Variants of a minibinder against an ATP synthase delta/epsilon domain

A phenylalanine on a β-strand is the landmark of this site, which also offers a second phenylalanine, several isoleucines and a few charged side chains. The target is an ATP synthase F1 complex delta/epsilon subunit N-terminal domain-containing protein from the Patescibacteria group.

Target sequence: MSTDKISIEIKNSEAILFSGEAKSLSSINEQGPFDILPFHANFFSIIREKITIVGHDDKKTEISIKDNGIMRAMENKVSIFLGIETIELK

The binder has 85 residues and meets the target with its second and third helices.

Starting sequence: SRREELERIKSLLEEVAEEEEGLRALAEFAVEVVEELLKVRDEARFQEIFRHLTIMALVLKRRGKGNPKVQRILSEVEAIARELQ

Backbone model:
Amino acid sequence: MSTDKISIEIKNSEAILFSGEAKSLSSINEQGPFDILPFHANFFSIIREKITIVGHDDKKTEISIKDNGIMRAMENKVSIFLGIETIELK
Amino acid sequence: SRREELERIKSLLEEVAEEEEGLRALAEFAVEVVEELLKVRDEARFQEIFRHLTIMALVLKRRGKGNPKVQRILSEVEAIARELQ
Repeated sequence: MSTDKISIEIKNSEAILFSGEAKSLSSINEQGPFDILPFHANFFSIIREKITIVGHDDKKTEISIKDNGIMRAMENKVSIFLGIETIELK
Repeated sequence: SRREELERIKSLLEEVAEEEEGLRALAEFAVEVVEELLKVRDEARFQEIFRHLTIMALVLKRRGKGNPKVQRILSEVEAIARELQ
């Protein structure tokens, strides 16, 4: 459980879009494609395009990202908030 | 101090989450980010996470136009941003 899984929660302003455990999660940030596996170090990232979740049965779930998302990956838990507009800082 | 500013931001975000249904989910997520900022000791890590808080504050401003608590949140975030330069 804890050593071979990540716990994932993905939500937007309206609803929880995904909640469950998985072998891995993949997405895309400013540096390109990346993967989150169990025991991944603390990681904050702006993500875009899509999220791919690989379950323990190797089935894939894809969630499209319309604008941007903010991801927190900490202690085998991944939390994502979707629907963040692209904003330039002054 | 930076800690005092972050605590004020957290309190304001909590109030926004309770008062503004349309901003609740974003404000609650932002509270979690502030809690992490209060714990982090590494300056480079702080700046990385703080960029995310800044983005969320700007989204709150756009969505919560005219809300004085959202305006206060952005002001406090900008104060911290100036300290980091």

All structures and binding effects here come from computation, and none has been measured. Each mutant is built on the running best, initially the starting design, and its changes are kept only if it ranks higher.

1. A25T changes an alanine on binder helix 2 that rests against target Phe81. The variant is predicted to keep the affinity of the running best. Threonine holds on to Phe81 and reaches target Lys11, while binder Arg63 loses its hydrogen bond to target Ser13, so gain and loss may cancel.

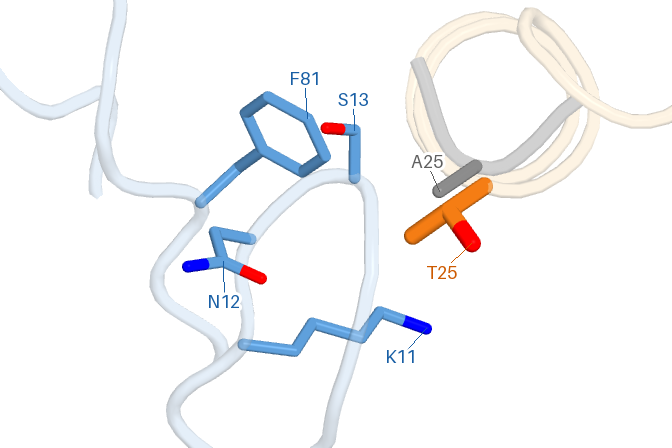
A25T beside target Lys11, Ser13 and Phe81, with the old side chain gray, the new one orange and target residues blue. Throughout, dashed lines are the polar contacts of just the one model drawn; the text follows the consensus of the predictions, so the two can differ.

2. E36R reverses the charge of a helix 2 glutamate that lies against target Phe44. Engineered into the running best, it loosens predicted binding. The complex can no longer be modelled with confidence, so there are no new contacts to read. Repulsion from target Arg72, which pairs with binder Glu32 one turn away, is a plausible cause.

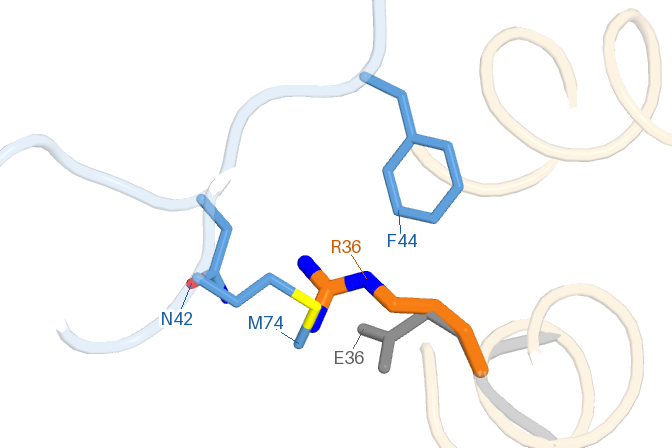
E36R laid onto the earlier design's pose, with target Asn42, Phe44 and Met74.

3. E32D/E36R shortens the glutamate that forms a salt bridge with target Arg72 and again replaces the one against target Phe44. The pair leaves a weaker binder in the prediction. Its placement is again uncertain. Since E36R does this alone, we learn little about Asp32.

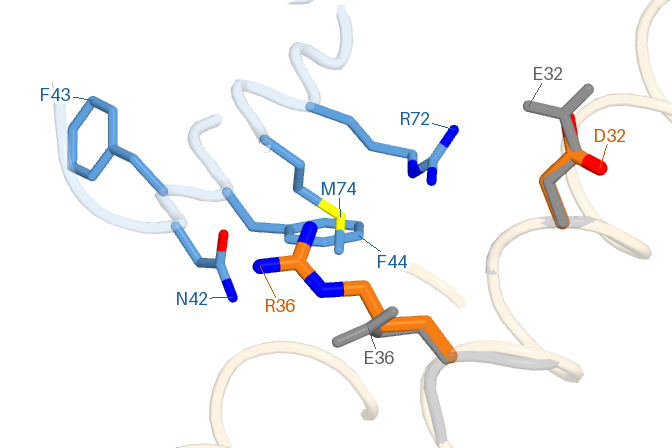
E32D/E36R laid onto the earlier design's pose, with target Phe44, Arg72 and Met74.

4. V59W puts tryptophan in place of a helix 3 valine touching target Ile87. The modelled complex is about as tight as the running best. The indole reaches target Asn68, Ile70, Phe81, Gly83 and Ile84. However, binder Leu58 leaves Ile87, and binder Arg63 loses its hydrogen bond to the Gly83 backbone and its salt bridge to target Glu85. The bulky ring seems to displace as much as it adds.

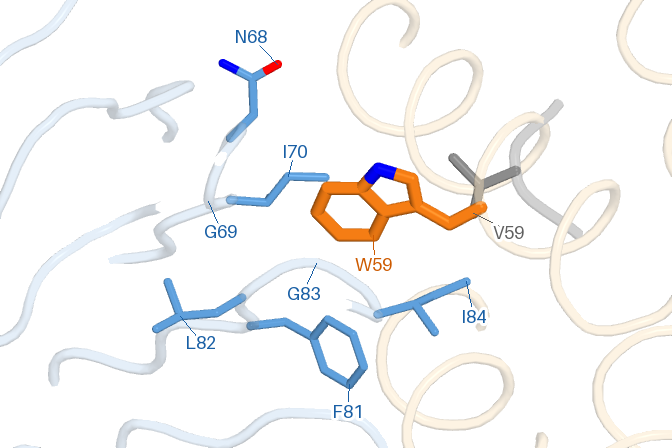
V59W with target Asn68, Ile70, Phe81, Gly83 and Ile84.

5. L26F/L58M replaces two binder leucines, which contact target Phe81 and Ile87 respectively. The variant is expected to match the running best in affinity. Phe26 stays on Phe81 and adds target Ile84, and Met58 stays on Ile87. Both positions apparently accept another hydrophobic side chain.

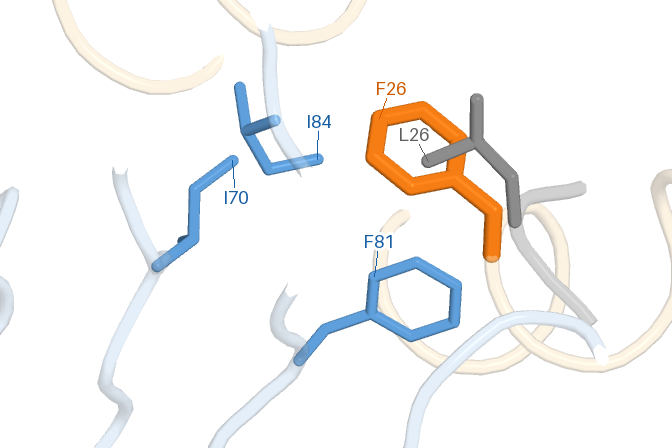
L26F with target Ile70, Phe81 and Ile84.

6. A25I/E36Y enlarges the alanine at target Phe81 and swaps the glutamate at target Phe44 for an aromatic. Together the changes preserve computed binding. Both keep their partners, with Ile25 adding target Lys11 and Tyr36 adding target Asn42, though binder Phe29 slips off target Ile80. In this combination at least, position 36 can do without its negative charge.

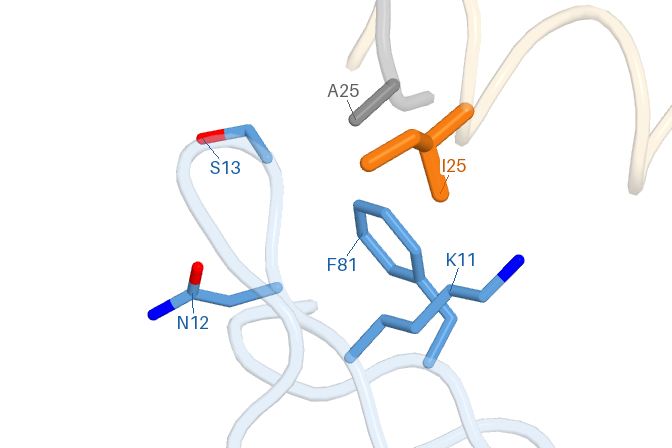
A25I with target Lys11, Asn12, Ser13 and Phe81.

7. H52R changes a helix 3 histidine seated on target Phe44, Ser45 and Ile46. It leaves the design a weaker predicted binder. No reliable arrangement of the complex emerges. My guess is that the compact ring fits against this strand in a way that a long, charged arginine cannot.

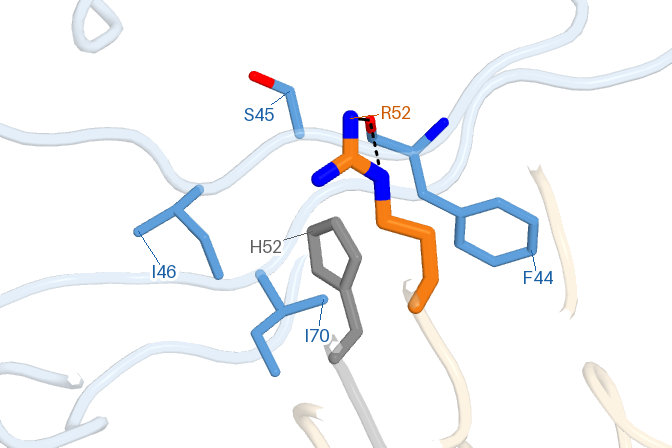
H52R with target Phe44, Ser45, Ile46 and Ile70.

8. T54R replaces a helix 3 threonine that only grazes target Leu89. The complex is predicted to be tighter than the running best, and T54R is carried forward. Arg54 now lies against Leu89. No salt bridge appears, so the benefit probably comes from reach, with the aliphatic part of the arginine covering the leucine.

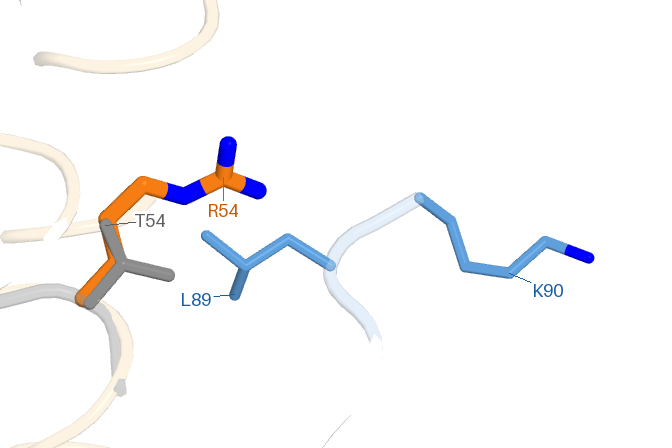
T54R with target Leu89 and Lys90.

9. G22D puts a carboxylate at a helix 2 glycine that is marginally in touch with target Ser13. The variant is computed to retain the affinity of the running best. Aspartate hardly engages Ser13 either, which suggests a position on the fringe of the interface.

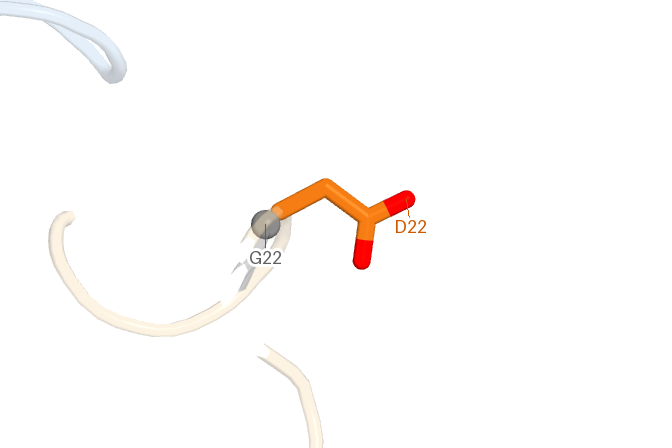
G22D, with no target residue close enough to be drawn.

10. I49F exchanges a helix 3 isoleucine, in contact with target Phe44, for phenylalanine. Built into the running best, it leaves predicted binding about the same. The ring has the same partner, and an aromatic pairing seems to offer no more here than the aliphatic one.

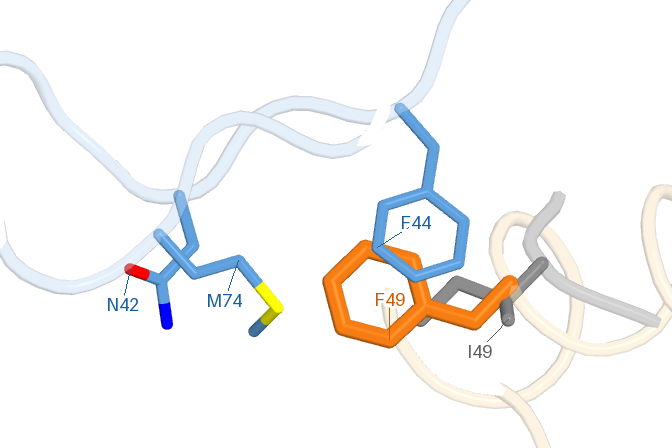
I49F with target Asn42, Phe44 and Met74.

11. A25I/L26R changes neighbours that both touch target Phe81, with Ala25 now also against target Ser13. The result is a weaker binder by prediction. Both keep their partners, Ile25 adds target Lys11, and Arg26 forms a salt bridge with target Glu85. Elsewhere, target Arg72 trades binder Glu32 for Glu35 and comes close to the like charge of binder Lys39. Binder His52 loses target Phe44, and binder Arg45 moves its hydrogen bond from the backbone of target Asn42 to that of Phe44. A charge on the hydrophobic patch may unsettle the interface, given that mutant 6 tolerates Ile25, but L26R is not tested alone.

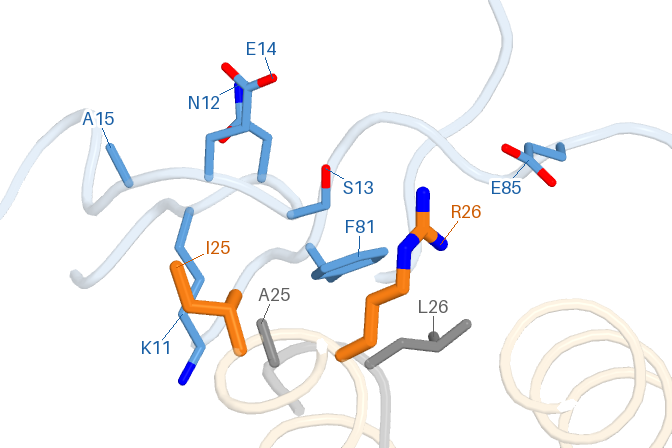
A25I/L26R with target Lys11, Ser13, Phe81 and Glu85.

12. G22D/I55T combines the glycine change near target Ser13 with replacement of a helix 3 isoleucine that contacts target Ile46 and Leu89. The modelled complex is less tight than the running best. Asp22 remains peripheral, while Thr55 loses Ile46 and only brushes target Ile87 and Leu89. G22D alone is neutral, which points to I55T, presumably because a smaller, polar side chain covers these hydrophobic residues poorly.

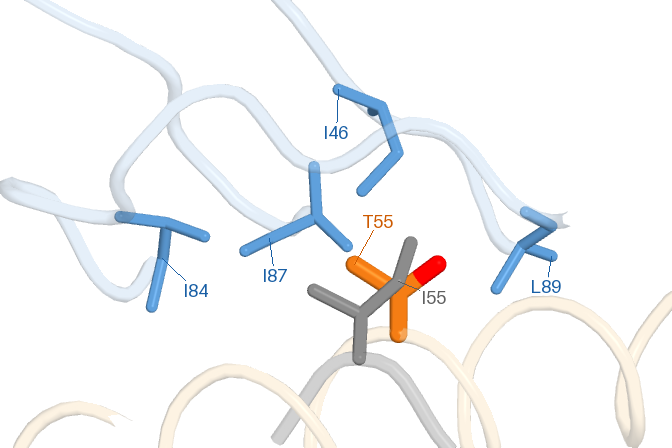
I55T with target Ile46, Ile84, Ile87 and Leu89.

13. L58M, now alone, replaces the leucine against target Ile87. The variant is predicted to hold the affinity of the running best. Methionine makes the same contact, as in mutant 5, so either nonpolar chain appears to serve.

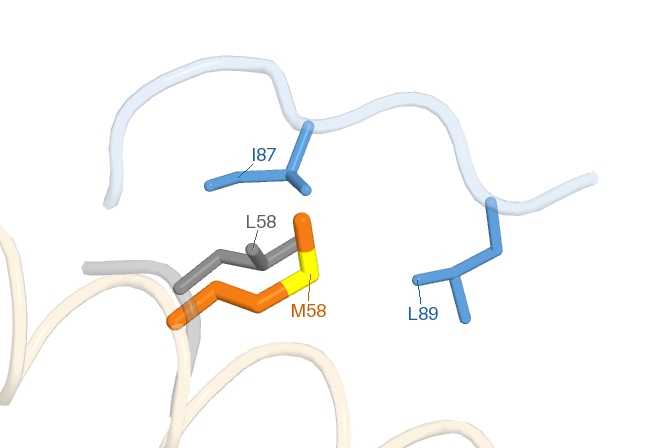
L58M with target Ile87 and Leu89.

14. E36D/E48N shortens Glu36, which now lies against target Phe44 and Met74, and neutralizes Glu48, a helix 3 residue that scarcely reaches Phe44. Introduced into the running best, the pair greatly tightens predicted binding, and both changes are kept. Asp36 retains Met74 and forms a salt bridge with target Arg72, while Asn48 stays marginal. Binder Phe29 gains target Lys11 and binder Ile55 gains target Ile87, though binder His52 loses target Ser45. The salt bridge is an attractive explanation and fits the poor showing of Arg36, but the two changes cannot be credited separately.

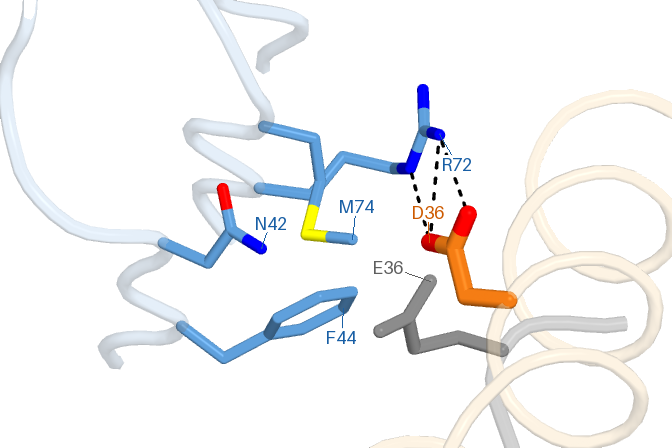
E36D with target Asn42, Phe44, Arg72 and Met74.

15. F29T puts threonine in place of a helix 2 phenylalanine lying among target Lys11, Ile70, Arg72, Ser79, Ile80 and Phe81. It leaves a far weaker predicted binder. Thr29 reaches only Phe81, and binder Val33 comes off target Phe44, although binder His52 regains target Ser45. Threonine is most likely too small to span the strands that the ring covers.

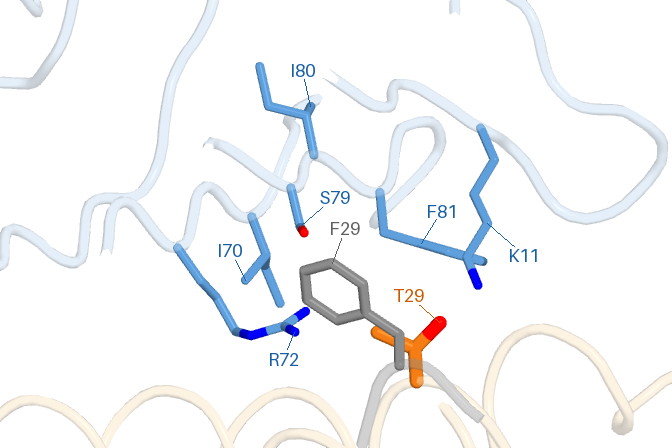
F29T with target Lys11, Ile70, Arg72, Ser79, Ile80 and Phe81.

16. F50L changes a helix 3 phenylalanine that has no consistent contact with the target. The computed complex is about as tight as the running best. Leucine finds no lasting partner either, so this position probably faces away from the site.

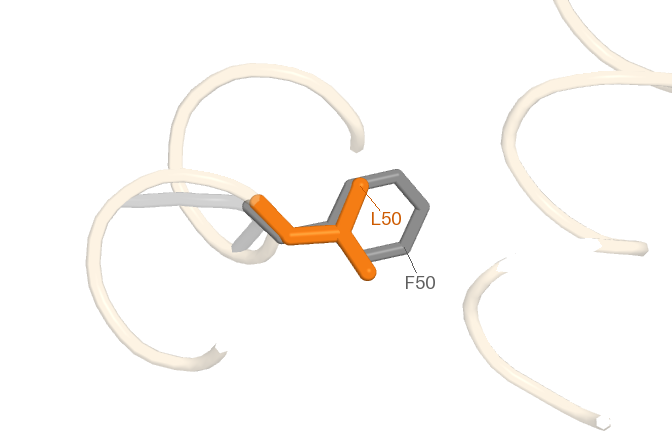
F50L, with no target residue near enough to show.

17. R51V replaces a helix 3 arginine that leans on target Leu89 in the running best. The variant is expected to keep about the same affinity. Valine also touches Leu89, suggesting that this contact needs only some nonpolar surface.

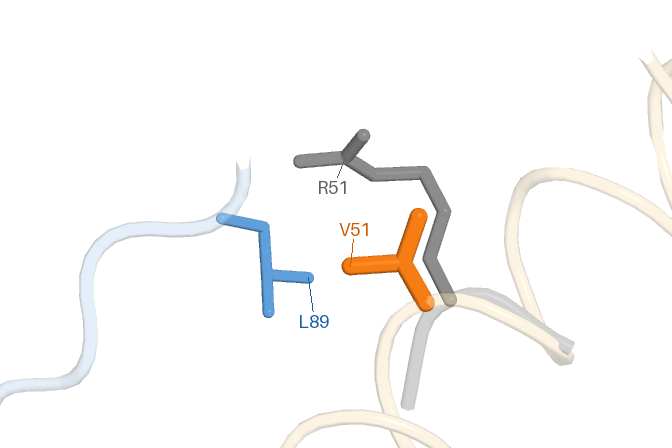
R51V with target Leu89.

18. R45F changes a helix 3 arginine that now makes only glancing contact with target Asn42. Engineered into the running best, it tightens predicted binding and is kept. Phe45 settles against target Asn42, Phe43, Phe44 and Met74. Binder Ala25 also gains a backbone hydrogen bond to target Lys11, and binder His52 recovers target Ser45. A flat hydrophobic ring probably suits this largely nonpolar patch better than a flexible, charged chain.

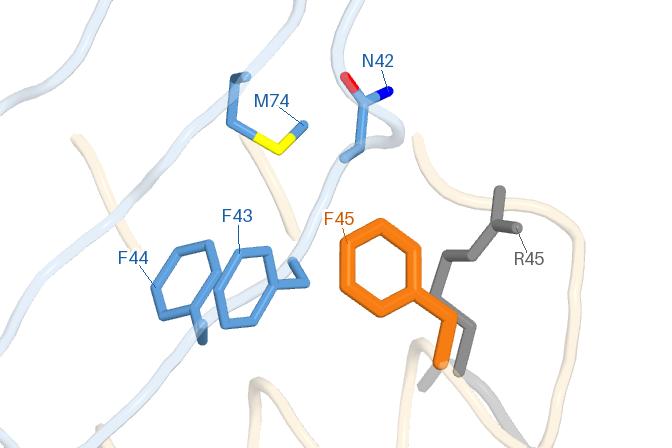
R45F with target Asn42, Phe43, Phe44 and Met74.

The best design overall is mutant 18, which carries E36D/R45F/E48N/T54R. It ranks far above the start in predicted binding, and its interface is modelled with confidence.

Final sequence: SRREELERIKSLLEEVAEEEEGLRALAEFAVEVVEDLLKVRDEAFFQNIFRHLRIMALVLKRRGKGNPKVQRILSEVEAIARELQ

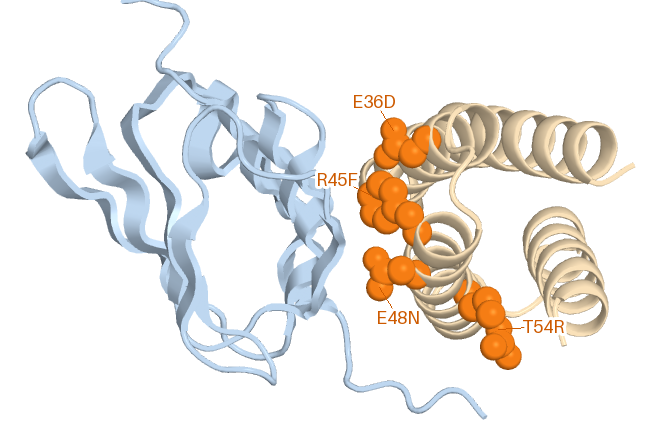
The whole final complex, with the target pale blue, the binder pale orange and the side chains that differ from the start as orange spheres.

The predictions favor a binder that covers the target's strands with rings: Phe29 over target Ile70 and Phe81, Phe45 at target Phe44 and Met74, and His52 along target Phe44 to Ile46. On the target loop bearing Ile87 and Leu89, they favor a hydrophobic side chain such as isoleucine at binder position 55 and a long one such as arginine at 54.

Near target Arg72 they favor acidic binder residues, with Glu32 and Asp36 both forming salt bridges, although the gain with Asp36 is seen only alongside Asn48. Binder Glu28 also pairs with target Lys11, and binder Arg62 and Arg63 with target Glu85, but these are not tested directly. Binder positions 22, 25, 49, 50, 51, 58 and 59 each accept a substitute without predicted benefit, and position 26 accepts another hydrophobic residue.

The predictions argue against arginine at binder positions 36 and 52, and possibly at 26, and against a small polar side chain at 29 or 55. Extra bulk or a new salt bridge may bring no predicted gain when other contacts are lost, so each change should be judged across the whole interface.